The target was a response regulatory domain-containing protein from Hyphomicrobiales.

Target sequence: MPRILVVDDEPLISMMVEDWLTELGCEVVGPVRSVADGIEFATAAALDGAILDIRLGDGDSYPLARALLSRGIPFAFATGQGDGGLEADFENQLILMKPFDFASVQDVVGKLLASQVTP

Starting binder sequence: SEPPSESERERRLARRQKEILRKLRELKRRFAGSGDGREVREVHEEFVVFVRSAKSLEDLERVLKAAERFVRMLEAKQ

Co-folded model of the target and the binder:
Amino acid sequence: MPRILVVDDEPLISMMVEDWLTELGCEVVGPVRSVADGIEFATAAALDGAILDIRLGDGDSYPLARALLSRGIPFAFATGQGDGGLEADFENQLILMKPFDFASVQDVVGKLLASQVTP
Amino acid sequence: SEPPSESERERRLARRQKEILRKLRELKRRFAGSGDGREVREVHEEFVVFVRSAKSLEDLERVLKAAERFVRMLEAKQ
């Protein structure tokens, strides 16, 4: 059962993504609402992927994204209008555009899990 | 004898959207005076975005399911 970290500070989005990931056969890690609460998961938890909101109450999620990159864990950014573009280091990451639906999450999860290749 | 099909599908979607928006307003009013009133208003705005962006009745039912779960969470705090 794939383990997916969810980091988003909007209660509805966290709740709906959790429901949808469970429907897709995933185990949700978290969900958590801040960089501070997510950093331990991003650096140390057993994960198969992650969905990160770009903007959180305590700052941008880029420290979480960097931790996941250093561990080779695939992830997608959840982004909305007004969040601006991604930093150059992340311009090739998967994007989940808000407002998203079940089909969008299903597609992103499929792509995240397909990029998992065991050595 | 007017050609009905696409405009009738649009009316069915719009009707369901209106029904769900009405339910969401009732949810907002029910919890407006609770200790979570600001959060309820913010979550209501998020629900409205999802309802208005939905392209199918199935997507609308998923939003309604999430709203019902949110109500149960609020009730558990009382």

All structures and binding effects described here were predicted by computation, and none was measured in a laboratory.

Step 1. Binding was evaluated for R69Q, which was predicted to hurt it relative to the baseline, the best design so far. On binder helix 3, R69 had formed salt bridges with target E18 and D19 and hydrogen-bonded to the backbone of M15. The variant could not be placed reliably, perhaps because glutamine is shorter and uncharged.

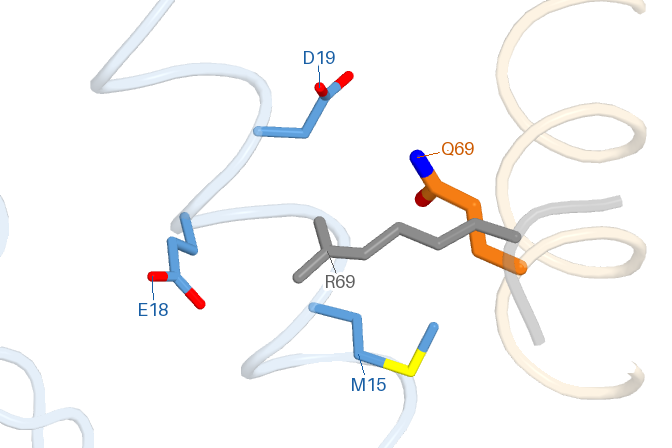
R69Q near target M15, E18 and D19, with the old side chain gray, the new one orange and target residues blue. Dashes in these pictures mark polar contacts in a single prediction; the text counts only contacts that most of the models share.

Step 2. I'd call E46L with S53N neutral for predicted binding. On helix 2, L46 removed a charge clash with target E10 and reached I13, but gave up a hydrogen bond to the L12 backbone, so gains and losses may have cancelled. N53 met target P99 as serine had. The baseline stood.

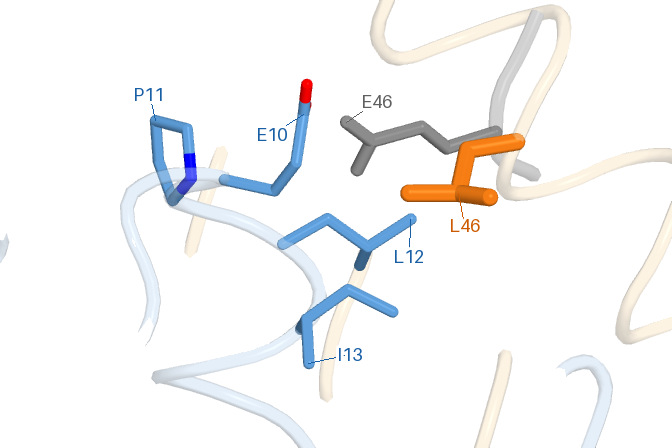
E46L near target E10, P11, L12 and I13.

Step 3. V43I with F50M on the target: probable impairment in the model. On helix 2, V43 had rested against target P11, and F50 against a nonpolar patch of L12, I13, M16 and P99. No dependable pose emerged. Flexible methionine may cover that patch less well than a ring, though F50M was not tested alone.

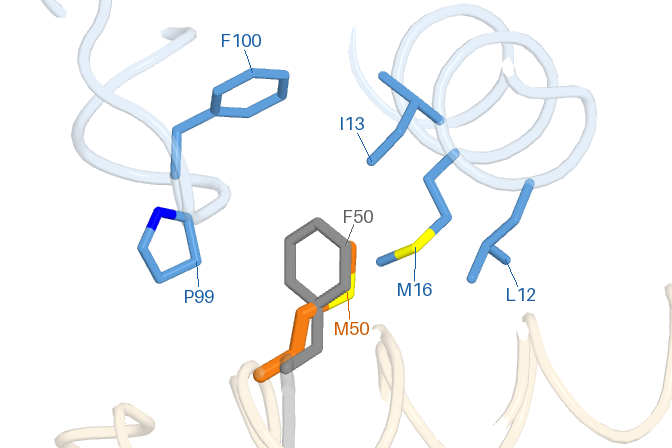
F50M near target L12, I13, M16, P99 and F100.

Step 4. Entry A66M, predicted effect: unfavorable for binding. A66 on helix 3 had sat against target M16, and the variant's placement was uncertain. I inferred that the spot had little room for a long side chain.

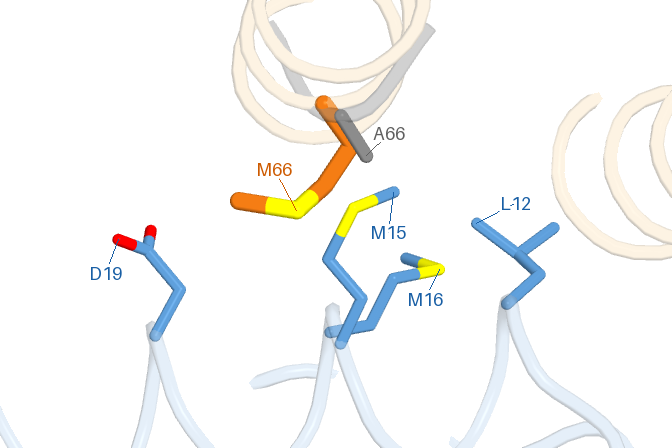
A66M near target L12, M15, M16 and D19.

Step 5. The variant carrying D59E, R62E and F70L, all on helix 3, was predicted to bind worse. R62 had lain against target W20 and F102 and paired with E23, D59 had been near the like-charged D101, and F70 had touched M15. Glutamate at 62 could repel E23, but with three substitutions and no trustworthy pose, the cause stayed open.

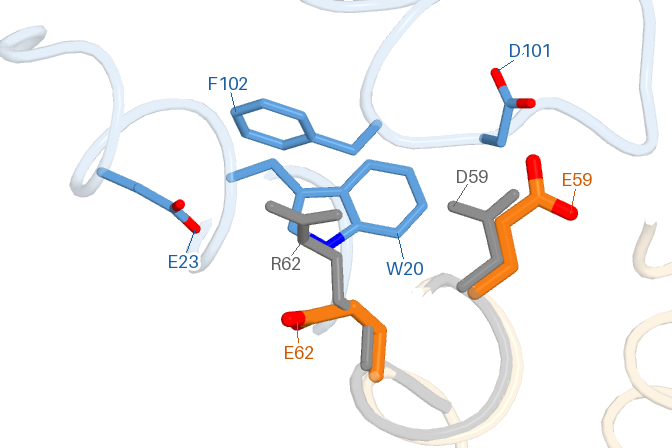
R62E and D59E, laid onto the earlier design's pose, near target W20, E23, D101 and F102.

Step 6. With E39R, the binder was expected to grip the target about the same. E39 on helix 2 had touched target P11. The variant had no reliable pose, so contacts could not explain the tie, and the baseline was kept.

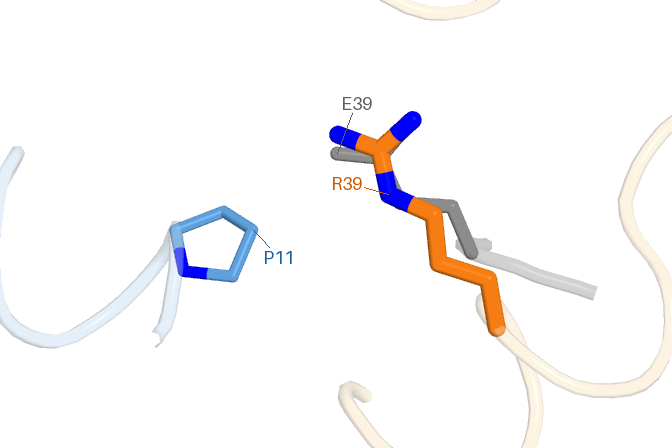
E39R near target P11.

Step 7. Binding was evaluated for F50L, S53D and A66F together, which hurt it in the prediction. The set removed the ring from the target's nonpolar patch, put a charge where S53 had met target P99, and added bulk where A66 had met target M16. Any of these could have contributed, and the pose was unresolved.

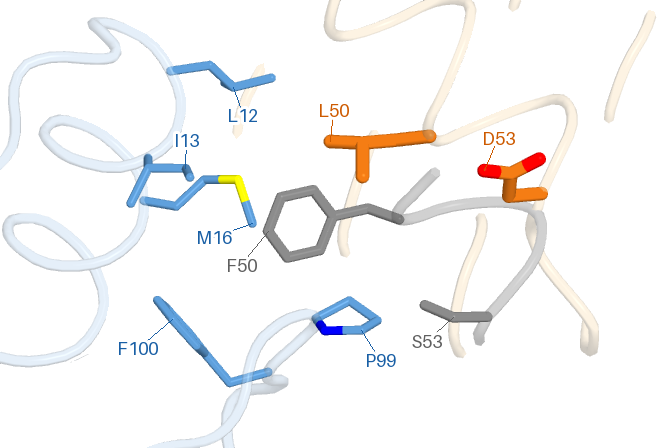
F50L and S53D near target L12, I13, M16, P99 and F100.

Step 8. I'd call V43I with F70W neutral for modelled binding. I43 only grazed target L12, whereas valine had met P11, and W70 kept the contact with target M15. Binder E46 lost its contact with target E10 and its hydrogen bond to L12. The pair was not kept, but its tolerance cast more suspicion on F50M in step 3.

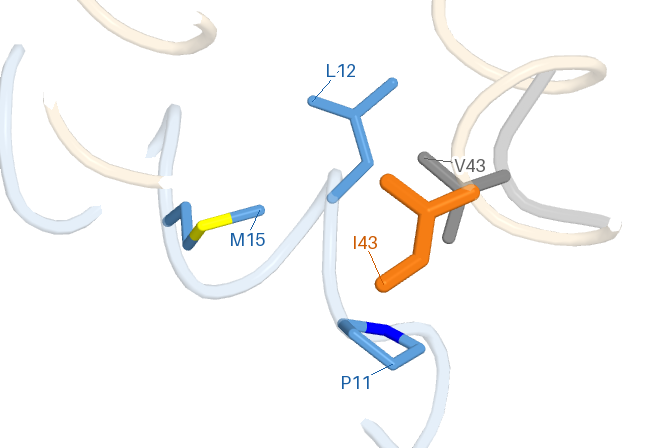
V43I near target P11, L12 and M15.

Step 9. D59K with R62K on the target: probable impairment, as computed. Lysine at 59 might have complemented target D101, yet no reliable pose was found. Lysine at 62 kept the charge but lacked arginine's flat guanidinium group, which may suit target W20, F102 and E23. Neither effect was isolated.

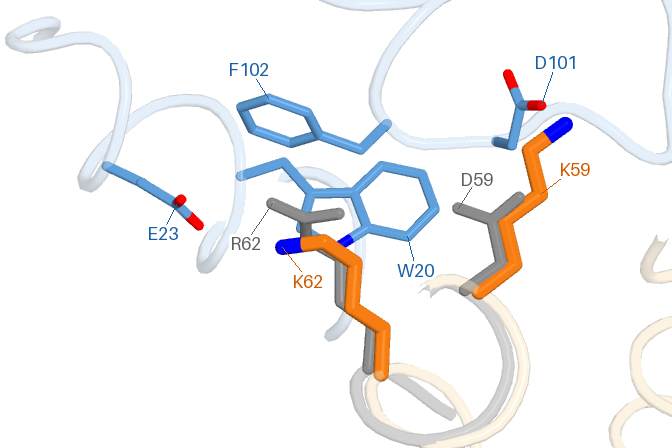
R62K and D59K, laid onto the earlier design's pose, near target W20, E23, D101 and F102.

Step 10. Entry E39P with E46Y, computed effect: unfavorable for binding. The glutamates had contacted target P11 and target E10 and L12, respectively. Proline can disturb a helix, and tyrosine may have been too bulky, but the uncertain pose left both ideas unconfirmed.

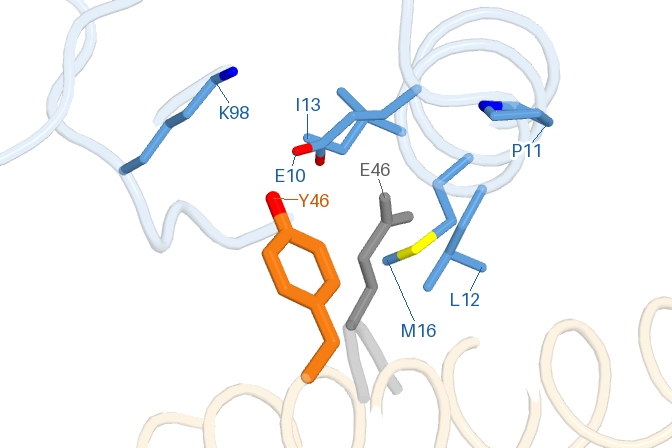
E46Y near target E10, P11, L12, I13, M16 and K98.

Step 11. The K65R variant was predicted to bind about the same. K65 on helix 3 had no consistent target contact, and arginine merely brushed target E23, apparently too little to matter. The starting design remained the baseline.

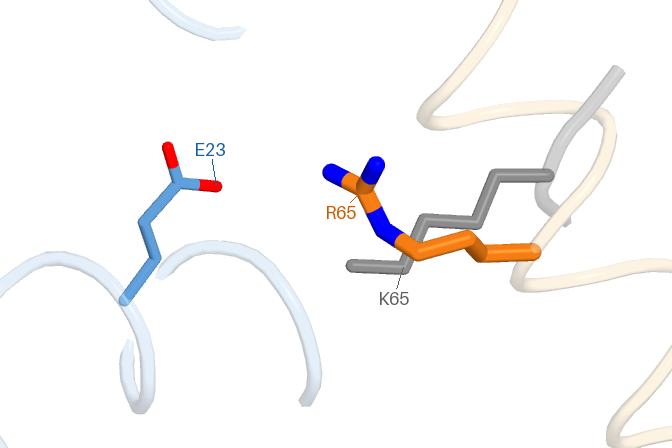
K65R near target E23.

Step 12. With F50Y, the binder was predicted to grip the target better. Tyrosine kept the contacts with target L12, I13, M16 and P99 and added F100. It plausibly preserved the ring's fit while reaching further toward the target loop, although no hydrogen bond was seen for its hydroxyl. This became the baseline.

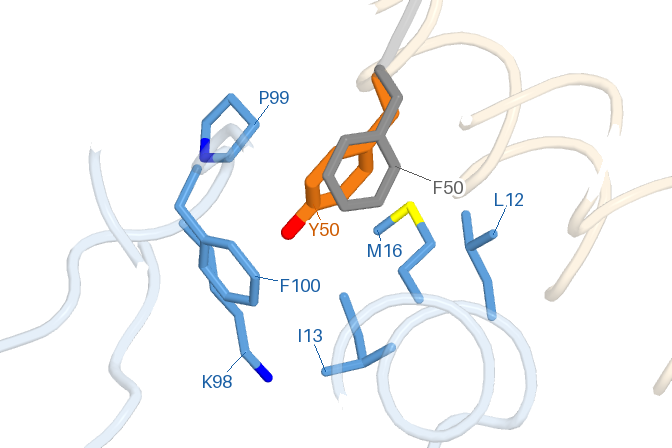
F50Y near target L12, I13, M16, K98, P99 and F100.

Step 13. Binding was evaluated for F47W with V49Q, which was predicted to hurt it greatly. These helix 2 positions still touched target L12 and P99, respectively, so the contacts did not explain the loss. Extra bulk at 47 or polarity at 49 might have been responsible.

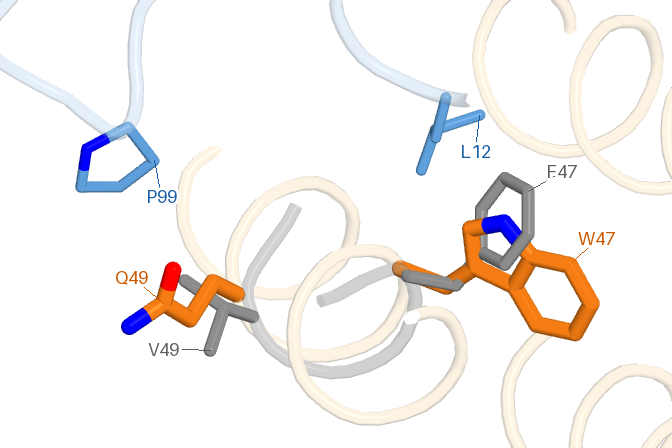
F47W and V49Q near target L12 and P99.

Step 14. I'd call Y50L, S53G and R62Y together a loser for predicted binding, by a wide margin. The variant, which could not be positioned reliably, lacked both the ring on the target's nonpolar patch and the arginine that had paired with target E23. Glycine beside target P99 may also have loosened helix 2.

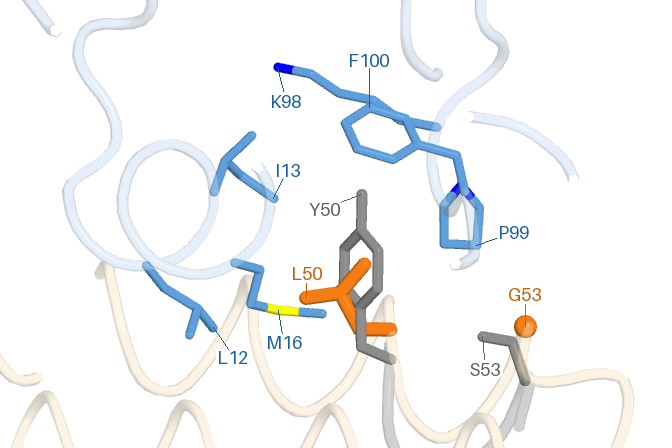
Y50L and S53G near target L12, I13, M16, K98, P99 and F100.

Step 15. E42S with F47A on the target: probable large improvement in the model. On helix 2, E42 had made no lasting contact, whereas S42 hydrogen-bonded to target E10. A47 only skimmed target L12, which gained contact with binder V43 and lost it with Y50. Removing an acid near E10 and bulk near L12 may have let the helix settle better, though the shares were unknown. Both substitutions entered the baseline.

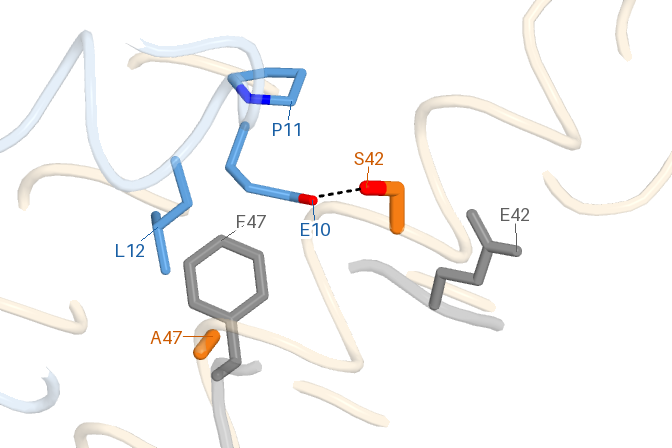
F47A and E42S near target E10, P11 and L12.

Step 16. Entry L27A, E39D and E46D, predicted effect: favorable for binding. Position 27 on helix 1 had no steady target contact before or after. D39 kept the P11 contact and the salt bridge to target R33 that E39 had by then acquired. D46 touched target L12 and now I13, and no longer pressed against E10, although their like charges stayed close. Binder M73 lost contact with target M15. The shorter acids may have fitted better, but none of the substitutions was isolated. All three were carried forward.

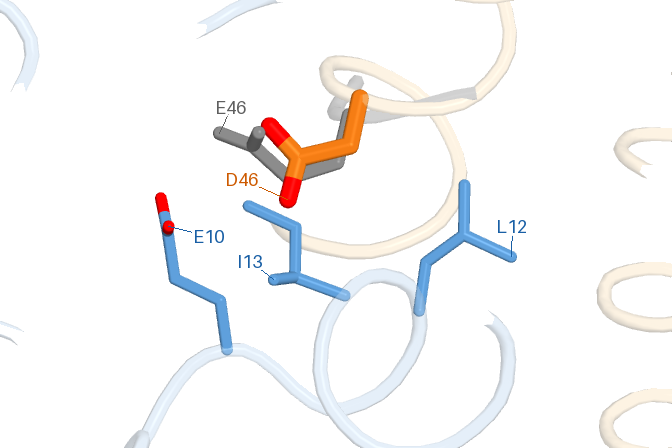
E46D near target E10, L12 and I13.

Step 17. The V49T variant was expected to bind about the same. Threonine, similar in shape to valine, kept the contact with target P99, and binder M73 regained target M15. The baseline was unchanged.

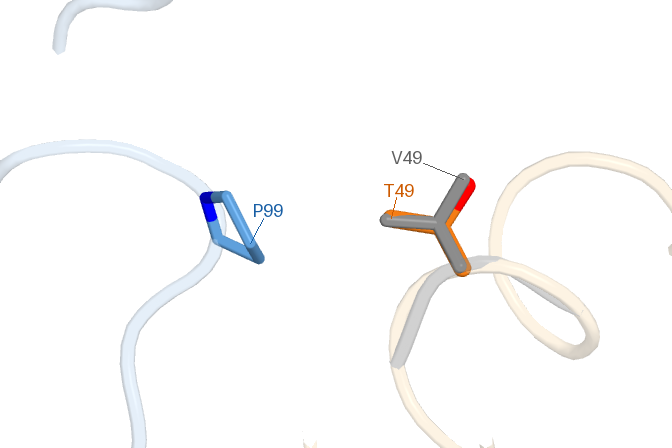
V49T near target P99.

Step 18. With Y50F and V63K, the binder was predicted to grip the target far worse. F50 kept tyrosine's contacts. On helix 3, V63 had rested against target M16, while K63 instead touched D101 and hydrogen-bonded to the F100 backbone. Those polar contacts may not have repaid the lost nonpolar one, but step 12 suggested that reverting Y50 also cost something. The baseline stood.

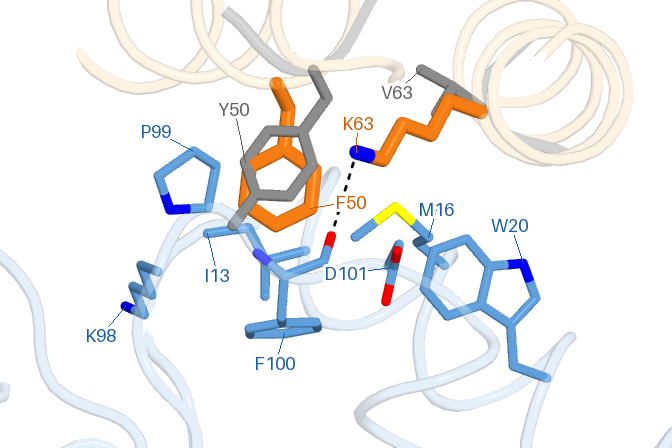
Y50F and V63K near target I13, M16, W20, K98, P99, F100 and D101.

The best design overall came from step 16 and carried L27A, E39D, E42S, E46D, F47A and F50Y. It was predicted to bind far better than the start, with a confidently modelled interface.

Final binder sequence: SEPPSESERERRLARRQKEILRKLREAKRRFAGSGDGRDVRSVHEDAVVYVRSAKSLEDLERVLKAAERFVRMLEAKQ

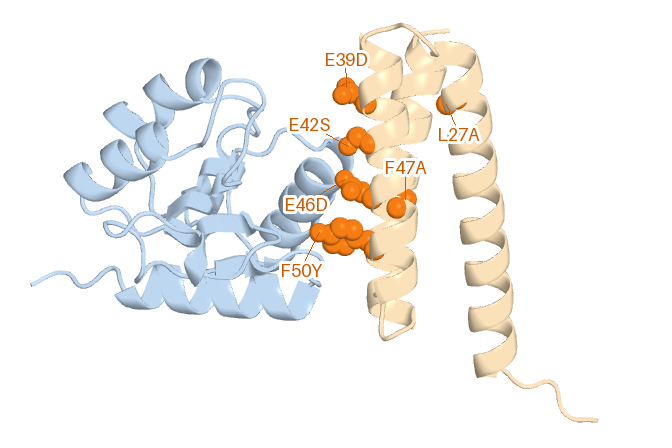
The final complex, with the target pale blue, the binder pale orange and side chains that differ from the start as orange spheres.

On binder helix 2, the predictions favored an aromatic ring at 50, preferably tyrosine, against target I13, M16, P99 and F100. They favored compact neighbors: V43 against target P11 and L12, and S53 with valine or threonine at 49 against P99. S42 and A47 were favored as a pair, although the S42 hydrogen bond was not evident in the final model. D39, paired with target R33, and D46, against L12 and I13, were favored as part of a set.

On helix 3, the predictions favored keeping R69 for target E18 and D19, and R62 for E23, W20 and F102. They also favored small nonpolar V63 and A66 against target M16, and an aromatic residue at 70 against M15. The clearest things to avoid were losing arginine at 69 and adding bulk at 66. Nonaromatic residues at 50, replacements of R62, lysine at 63 and the F47W and V49Q pair were also disfavored, though only ever in combined substitutions.